# A minibinder on the strand edge of an acyl-CoA thioesterase

The starting design is a 65-residue minibinder modelled against an acyl-CoA thioesterase from Croceimicrobium.

Target: MIVHEIPKIVEAKDLDDLNHVNNVVYLQWVQDVASSHWFSRAGKNTGVIWVVRKHEIEYLAPAHLGDELSLRTWVESMEGLTSLRKVEILRGTEVICCCTSQWIMLDAKSFRPRRISPELAALFIEQS

Starting design: SSFYLIIKIRDRDGKRYTIEFRYDPETGEFEVRVNGEDVQVLERDEFTVKVEVEDQDLFFFLFLN

The binder's first strand runs alongside target residues R53 to Y59, joined to them by backbone hydrogen bonds, and the following loop reaches target Y59 to P62. Its sixth strand lies against a target helix at N23, V24, L27, Q28 and Q31, and its tail meets target I49 and W50.

All structures here, and every gain, loss or tie, are estimated by computation rather than measured. Each variant is built on the running best, initially the starting design, and compared with it.

## The paired strand and its loop

D11A shortens a binder aspartate that only grazes target Y59. The modelled interface deteriorates. No reliable pose emerges, and so faint an original contact does not explain the loss.

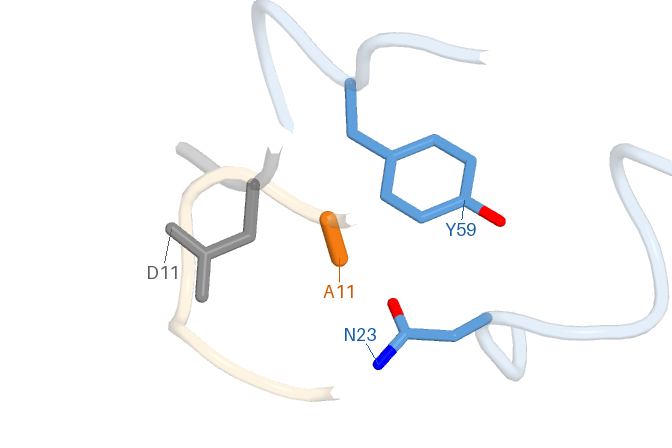
Binder edit D11A near target N23 and Y59, with the old side chain gray, the new one orange and target residues blue. Dashes in these pictures mark polar contacts in a single prediction; the text counts only contacts that most of the models share.

R10Y and L62D come together. Binder R10 makes backbone hydrogen bonds with target I57 and Y59 and a salt bridge with E58, while binder L62 brushes target V51 and V52. This variant is predicted to bind far worse and has no dependable pose. Losing the arginine or placing a charge near the valines could each be responsible.

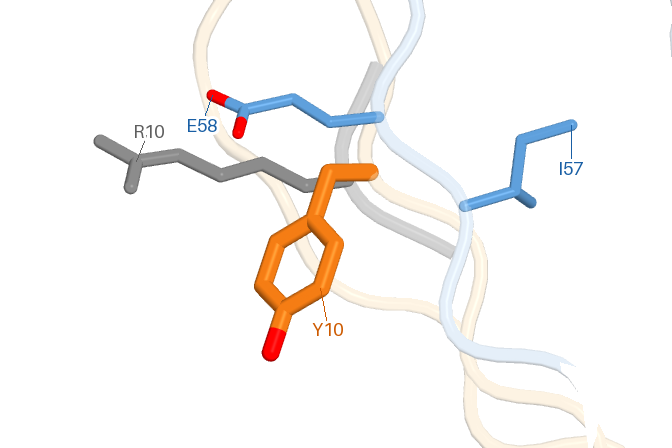
R10Y with target I57 and E58, the variant overlaid on the earlier pose.

Y4K and I6Q alter the beginning of the paired strand. Binder Y4 rests on target R53 and hydrogen-bonds to it, and binder I6 pairs with target R53 and H55 while touching K54. Predicted binding is worse, and the placement is uncertain. A lysine may be unwelcome beside this positive patch, though the edits cannot be separated.

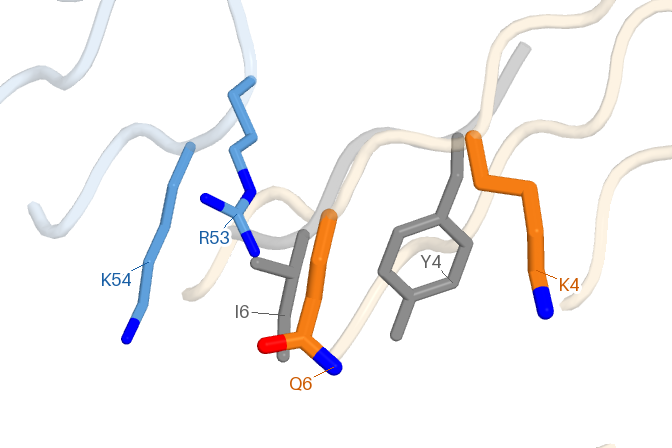
I6Q and Y4K beside target R53 and K54.

R10N and L62T revisit the binder arginine at target E58 and the leucine near target V51 and V52. The modelled interface holds level. Binder N10 keeps the backbone bonds and touches target E58 without a salt bridge, and binder T62 skims target Q31. Some packing on target K54, L27 and Q28 disappears. The salt bridge seems dispensable here, but the starting design remains the running best.

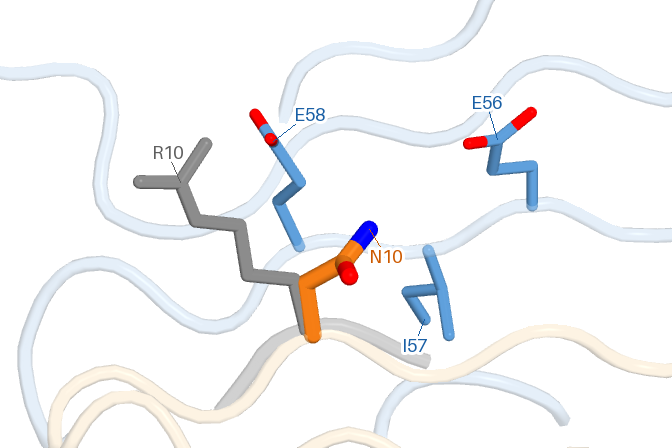
R10N beside target E56, I57 and E58.

R12F replaces the binder's loop arginine, which lies on target Y59, L60, A61 and P62 and bonds to the Y59 backbone. The modelled interface improves, and this variant becomes the running best. Binder F12 covers the same residues and adds target Y26, although the backbone bond and binder I6's contact with target K54 drop out. A ring probably suits this largely nonpolar patch better than a charged group.

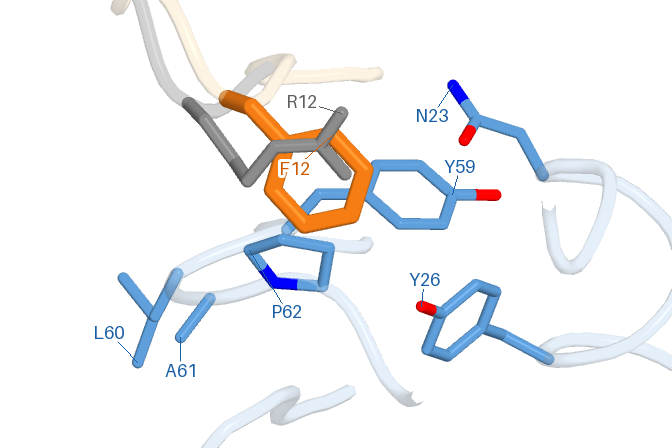
R12F among target N23, Y26, Y59, L60, A61 and P62.

## The tail and the strand edge

F63L changes a binder tail residue that now lightly touches target Q31, W50, V52 and W103. Predicted binding is about the same, and the edit is not kept. Binder L63 settles against target V51, while binder Y4 loses its hydrogen bond to target R53. The ring appears to offer no advantage over leucine.

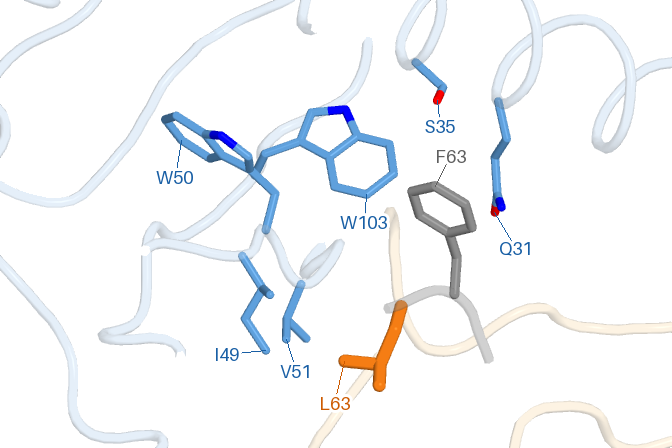
F63L near target Q31, I49, W50, V51 and W103.

K8W and F63H pair that loosely held phenylalanine with binder K8, which bonds to the backbone of target H55 and I57 and lies across E56 and the like-charged K54. The modelled interface deteriorates sharply, leaving no trustworthy pose. Tryptophan may be too bulky, or histidine too polar for the tail's surroundings.

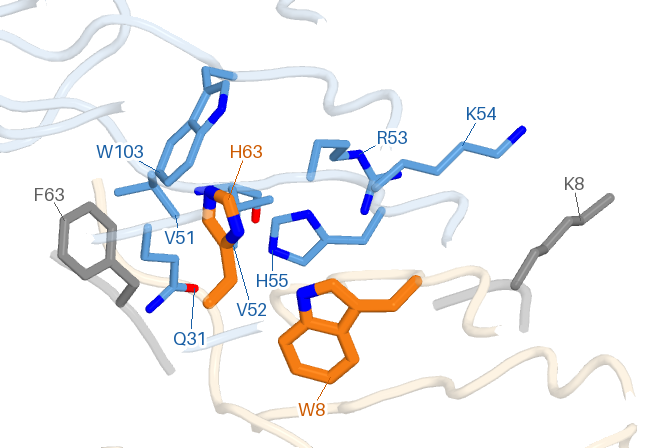
F63H and K8W with target Q31, V51 to H55 and W103, the variant overlaid on the earlier pose.

I6D puts an acid where the binder's backbone pairs with target R53 and H55. The variant is predicted to bind worse. Binder D6 holds no lasting contact, and neighbouring binder residues lose contacts with target R53 and K54, despite new tail contacts with target Q31, V51 and V52. Aspartate is a poor strand former, which may outweigh any attraction to the positive residues nearby.

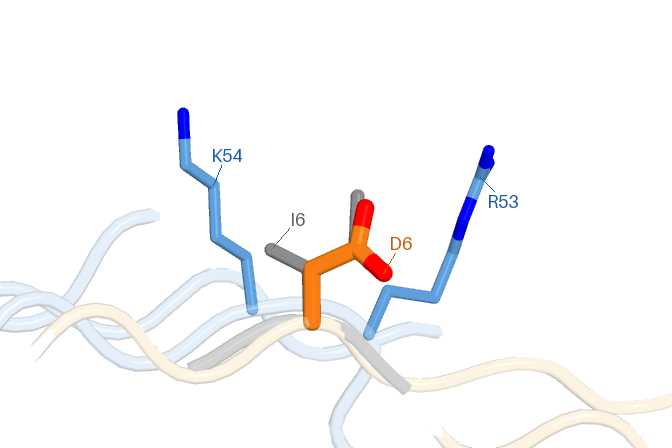
I6D beside target R53 and K54.

I6D and R10Y together change the binder's pairing sites at target R53 and H55 and at target I57 and Y59. Predicted binding falls steeply, and no reliable pose is found. The drop exceeds that of I6D alone, suggesting that tyrosine at binder position 10 adds harm of its own.

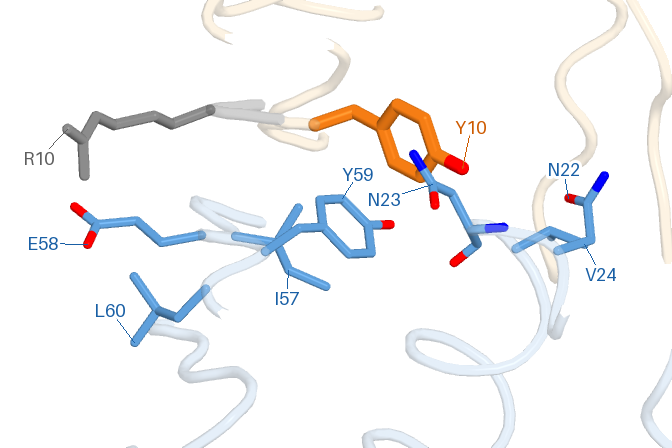
R10Y with target N22 to V24 and I57 to L60, the variant overlaid on the earlier pose.

## Between the strand and the helix

K8Y and L58Y replace the binder lysine over target K54 and E56 and a binder leucine that barely reaches target N23. This variant is predicted to bind better and becomes the running best, with both tyrosines joining F12. Binder Y8 preserves the backbone bonds and packing without putting a positive charge beside target K54. Binder Y58 rests on target N23 and hydrogen-bonds to it, and binder I6 regains its contact with target K54. Either charge relief or the added helix contact could explain the gain.

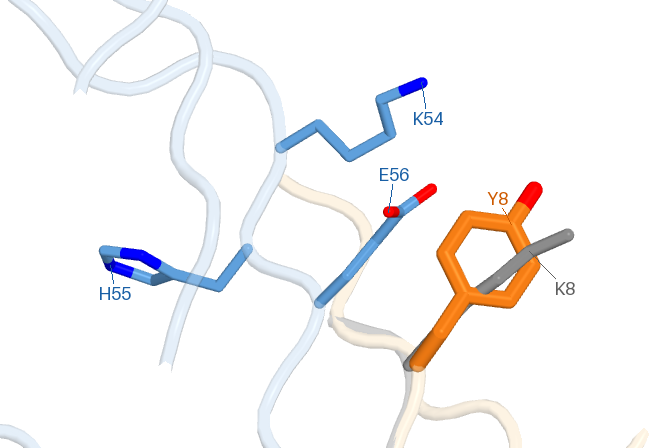
K8Y over target K54, H55 and E56.

F60L trims the binder side chain that leans on target L27. The modelled interface is essentially unchanged, and the phenylalanine stays. The new leucine makes no steady contact with the target, so the original contact probably contributes little.

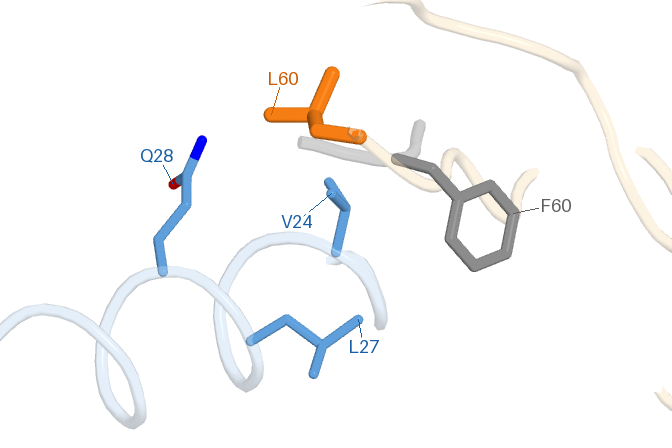
F60L near target V24, L27 and Q28.

Y4F and D11E remove a hydroxyl from the binder ring on target R53 and lengthen the binder acid that grazes target Y59. The variant is predicted to bind much worse, with no dependable pose. The contacts do not explain why such conservative edits cost so much, although both positions also figure in earlier losses.

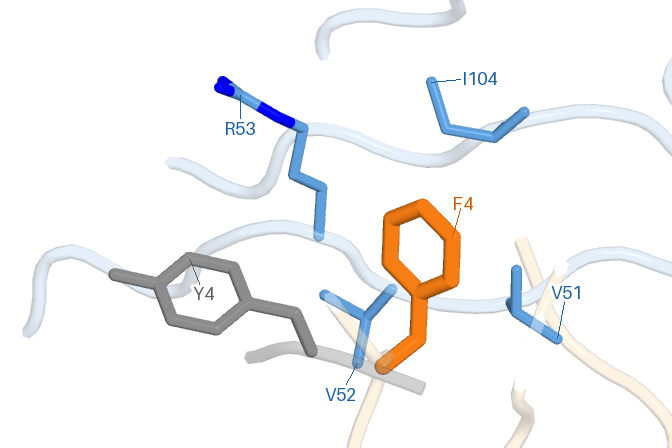
Y4F near target V51, V52, R53 and I104.

F12A removes the binder ring lying on target Y26 and Y59 to P62. In the running best, this residue also bonds to the target Y59 backbone. The modelled interface deteriorates greatly. Binder A12 retains the backbone bond but loses all the packing, which points to the side chain as the main contribution here.

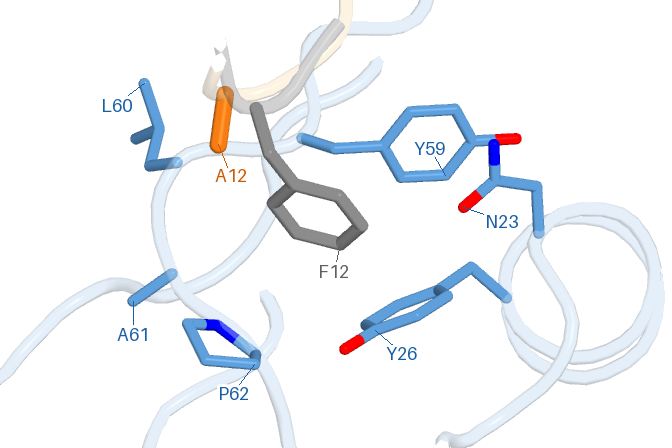
F12A among target N23, Y26, Y59, L60, A61 and P62.

I9V and L64F shrink the binder residue on target I57 and Y59 and enlarge the one on target V51. Predicted binding holds steady, and neither edit is kept. Binder V9 touches the same partners, while binder F64 contacts target W50 and W103 instead. The tail seems to exchange one nonpolar surface for another.

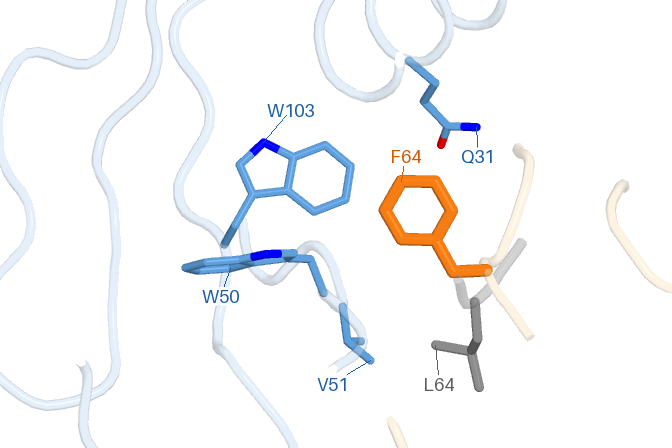
L64F near target Q31, W50, V51 and W103.

R10A and F12Q replace the binder arginine on target E58 and the ring on target Y26 and Y59 to P62. The result is predicted to bind far worse and cannot be placed with confidence. Losing the ring could be enough, judging by F12A, but the alanine's share is unknown.

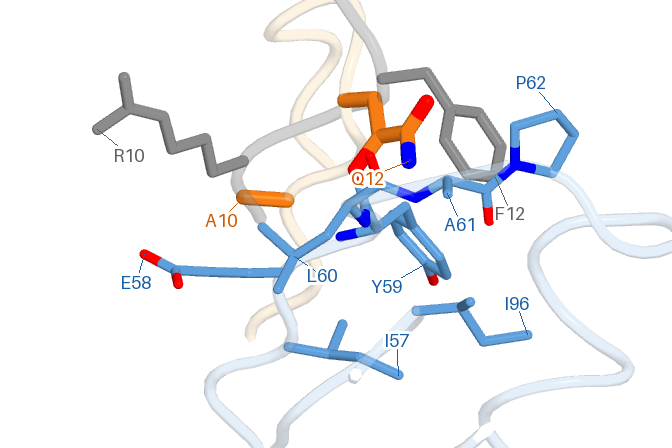
F12Q and R10A near target I57 to P62 and I96.

## The helix face and the pairing residues

I6E and F59L change the binder isoleucine paired with target R53 and H55 and touching K54, and the binder phenylalanine on target V24. The modelled interface neither improves nor deteriorates, so the running best stands. Binder E6 keeps its backbone bonds but loses the packing, suggesting that aspartate's earlier trouble is more than charge. Binder L59 touches target V24 and Q28. Binder Q56 and Y58 gain packing on target N23 and L27 respectively, and binder D57 bonds to the target V24 backbone.

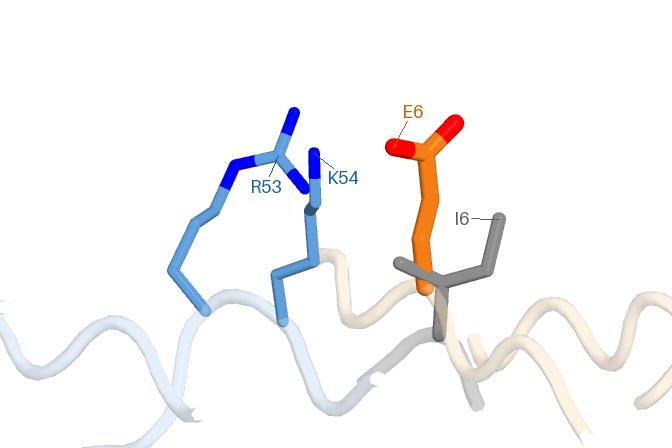
I6E beside target R53 and K54.

R10K and F59L alter the binder residues resting on target E58 and V24. Predicted binding is again about level, and neither edit is adopted. Binder K10 keeps the strand pairing and forms a salt bridge with target E58, while binder L59 stays on target V24. Binder D57 again bonds to that valine's backbone, and binder Y58 reaches target Y59. Lysine appears to be a workable substitute for arginine.

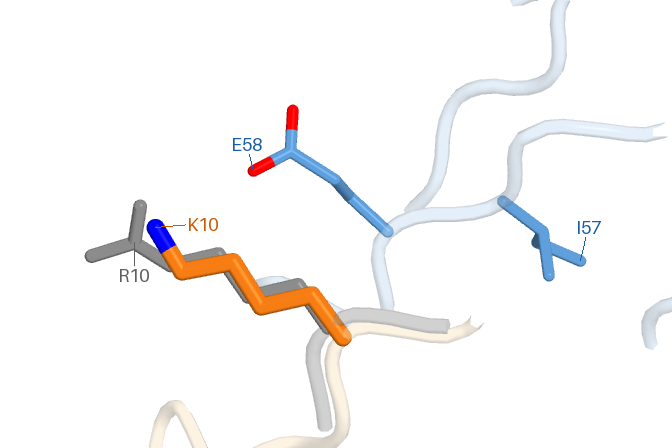
R10K beside target I57 and E58.

R10L and F63Y change the binder arginine on target E58 and a binder ring that now just skims target Q31. The modelled interface deteriorates severely, and no reliable pose remains. Leucine may be a poor neighbour for the target's glutamate, but the tail edit could also be responsible.

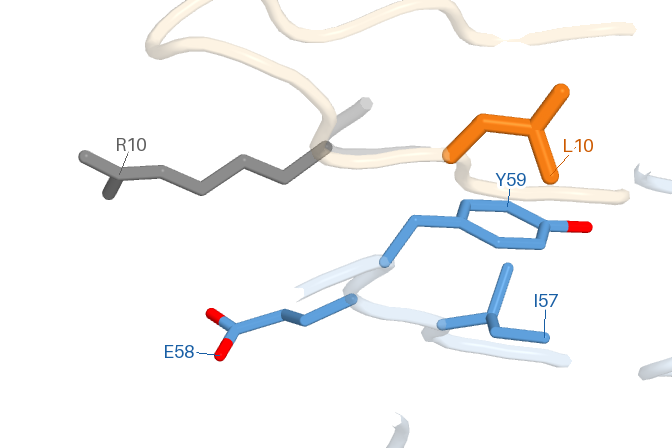
R10L with target I57, E58 and Y59, the variant overlaid on the earlier pose.

I7V and F59L shorten the binder side chains on target H55 and V24. The modelled interface improves, making this variant the running best. Both residues keep their partners. Binder Q56, D57 and Y58 gain contacts with target N23, V24 and L27 respectively, while binder I9 loses target I57. Smaller side chains may let the binder sit closer to the helix. However, these helix contacts also appear with I6E and F59L without a net gain, and neither I7V nor F59L is tested alone.

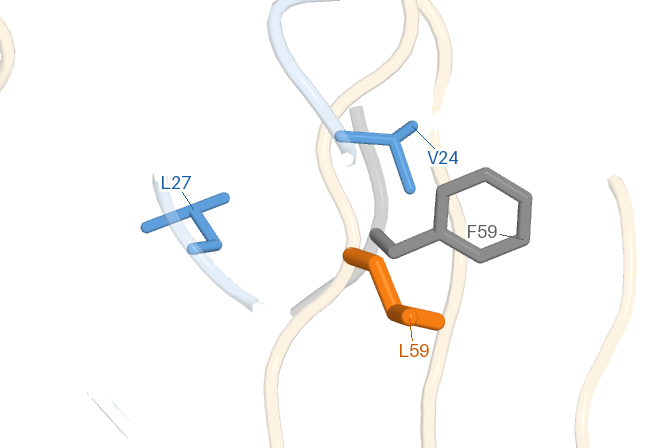
F59L near target V24 and L27, the old binder overlaid on the new pose.

## The whole interface

The best design overall carries I7V, K8Y, R12F, L58Y and F59L. It is predicted to bind far better than the starting design, and its modelled pose is confident.

Final design: SSFYLIVYIRDFDGKRYTIEFRYDPETGEFEVRVNGEDVQVLERDEFTVKVEVEDQDYLFFLFLN

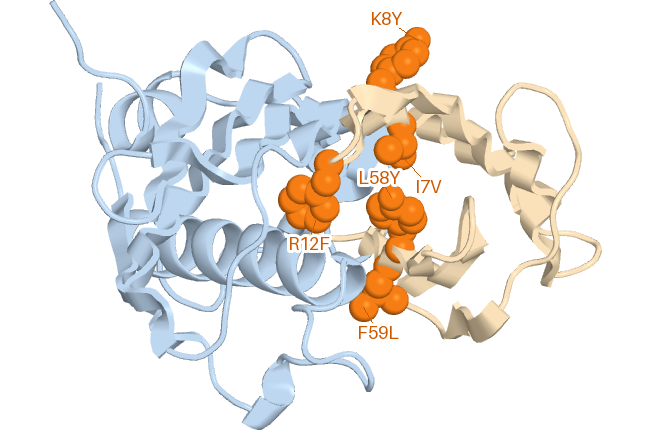
The final complex, with the target pale blue, the binder pale orange and side chains that differ from the start as orange spheres.

The predictions favor a binder strand that pairs with target R53 to Y59 through binder positions 6, 8 and 10, followed by a large nonpolar side chain at position 12. Phenylalanine there, covering target Y26 and Y59 to P62, is the best-supported single choice. Position 10, beside target E58, accommodates arginine, lysine or asparagine, whereas variants with tyrosine, leucine or alanine fare badly, always in company with another edit.

Two pairs of binder residues are favored jointly: tyrosines at 8 and 58, over target K54 and N23, and valine at 7 with leucine at 59, against target H55 and V24. Binder position 60 and the tail tolerate some nonpolar exchanges, with the final tail lying along target I49 to V52 and reaching S35, W103 and F111.

On the binder, the predictions argue against aspartate at 6, alanine at 11 and removing the ring at 12. They also suggest caution over replacing Y4, putting tryptophan at 8 or putting a polar ring at 63, although that evidence comes only from paired edits.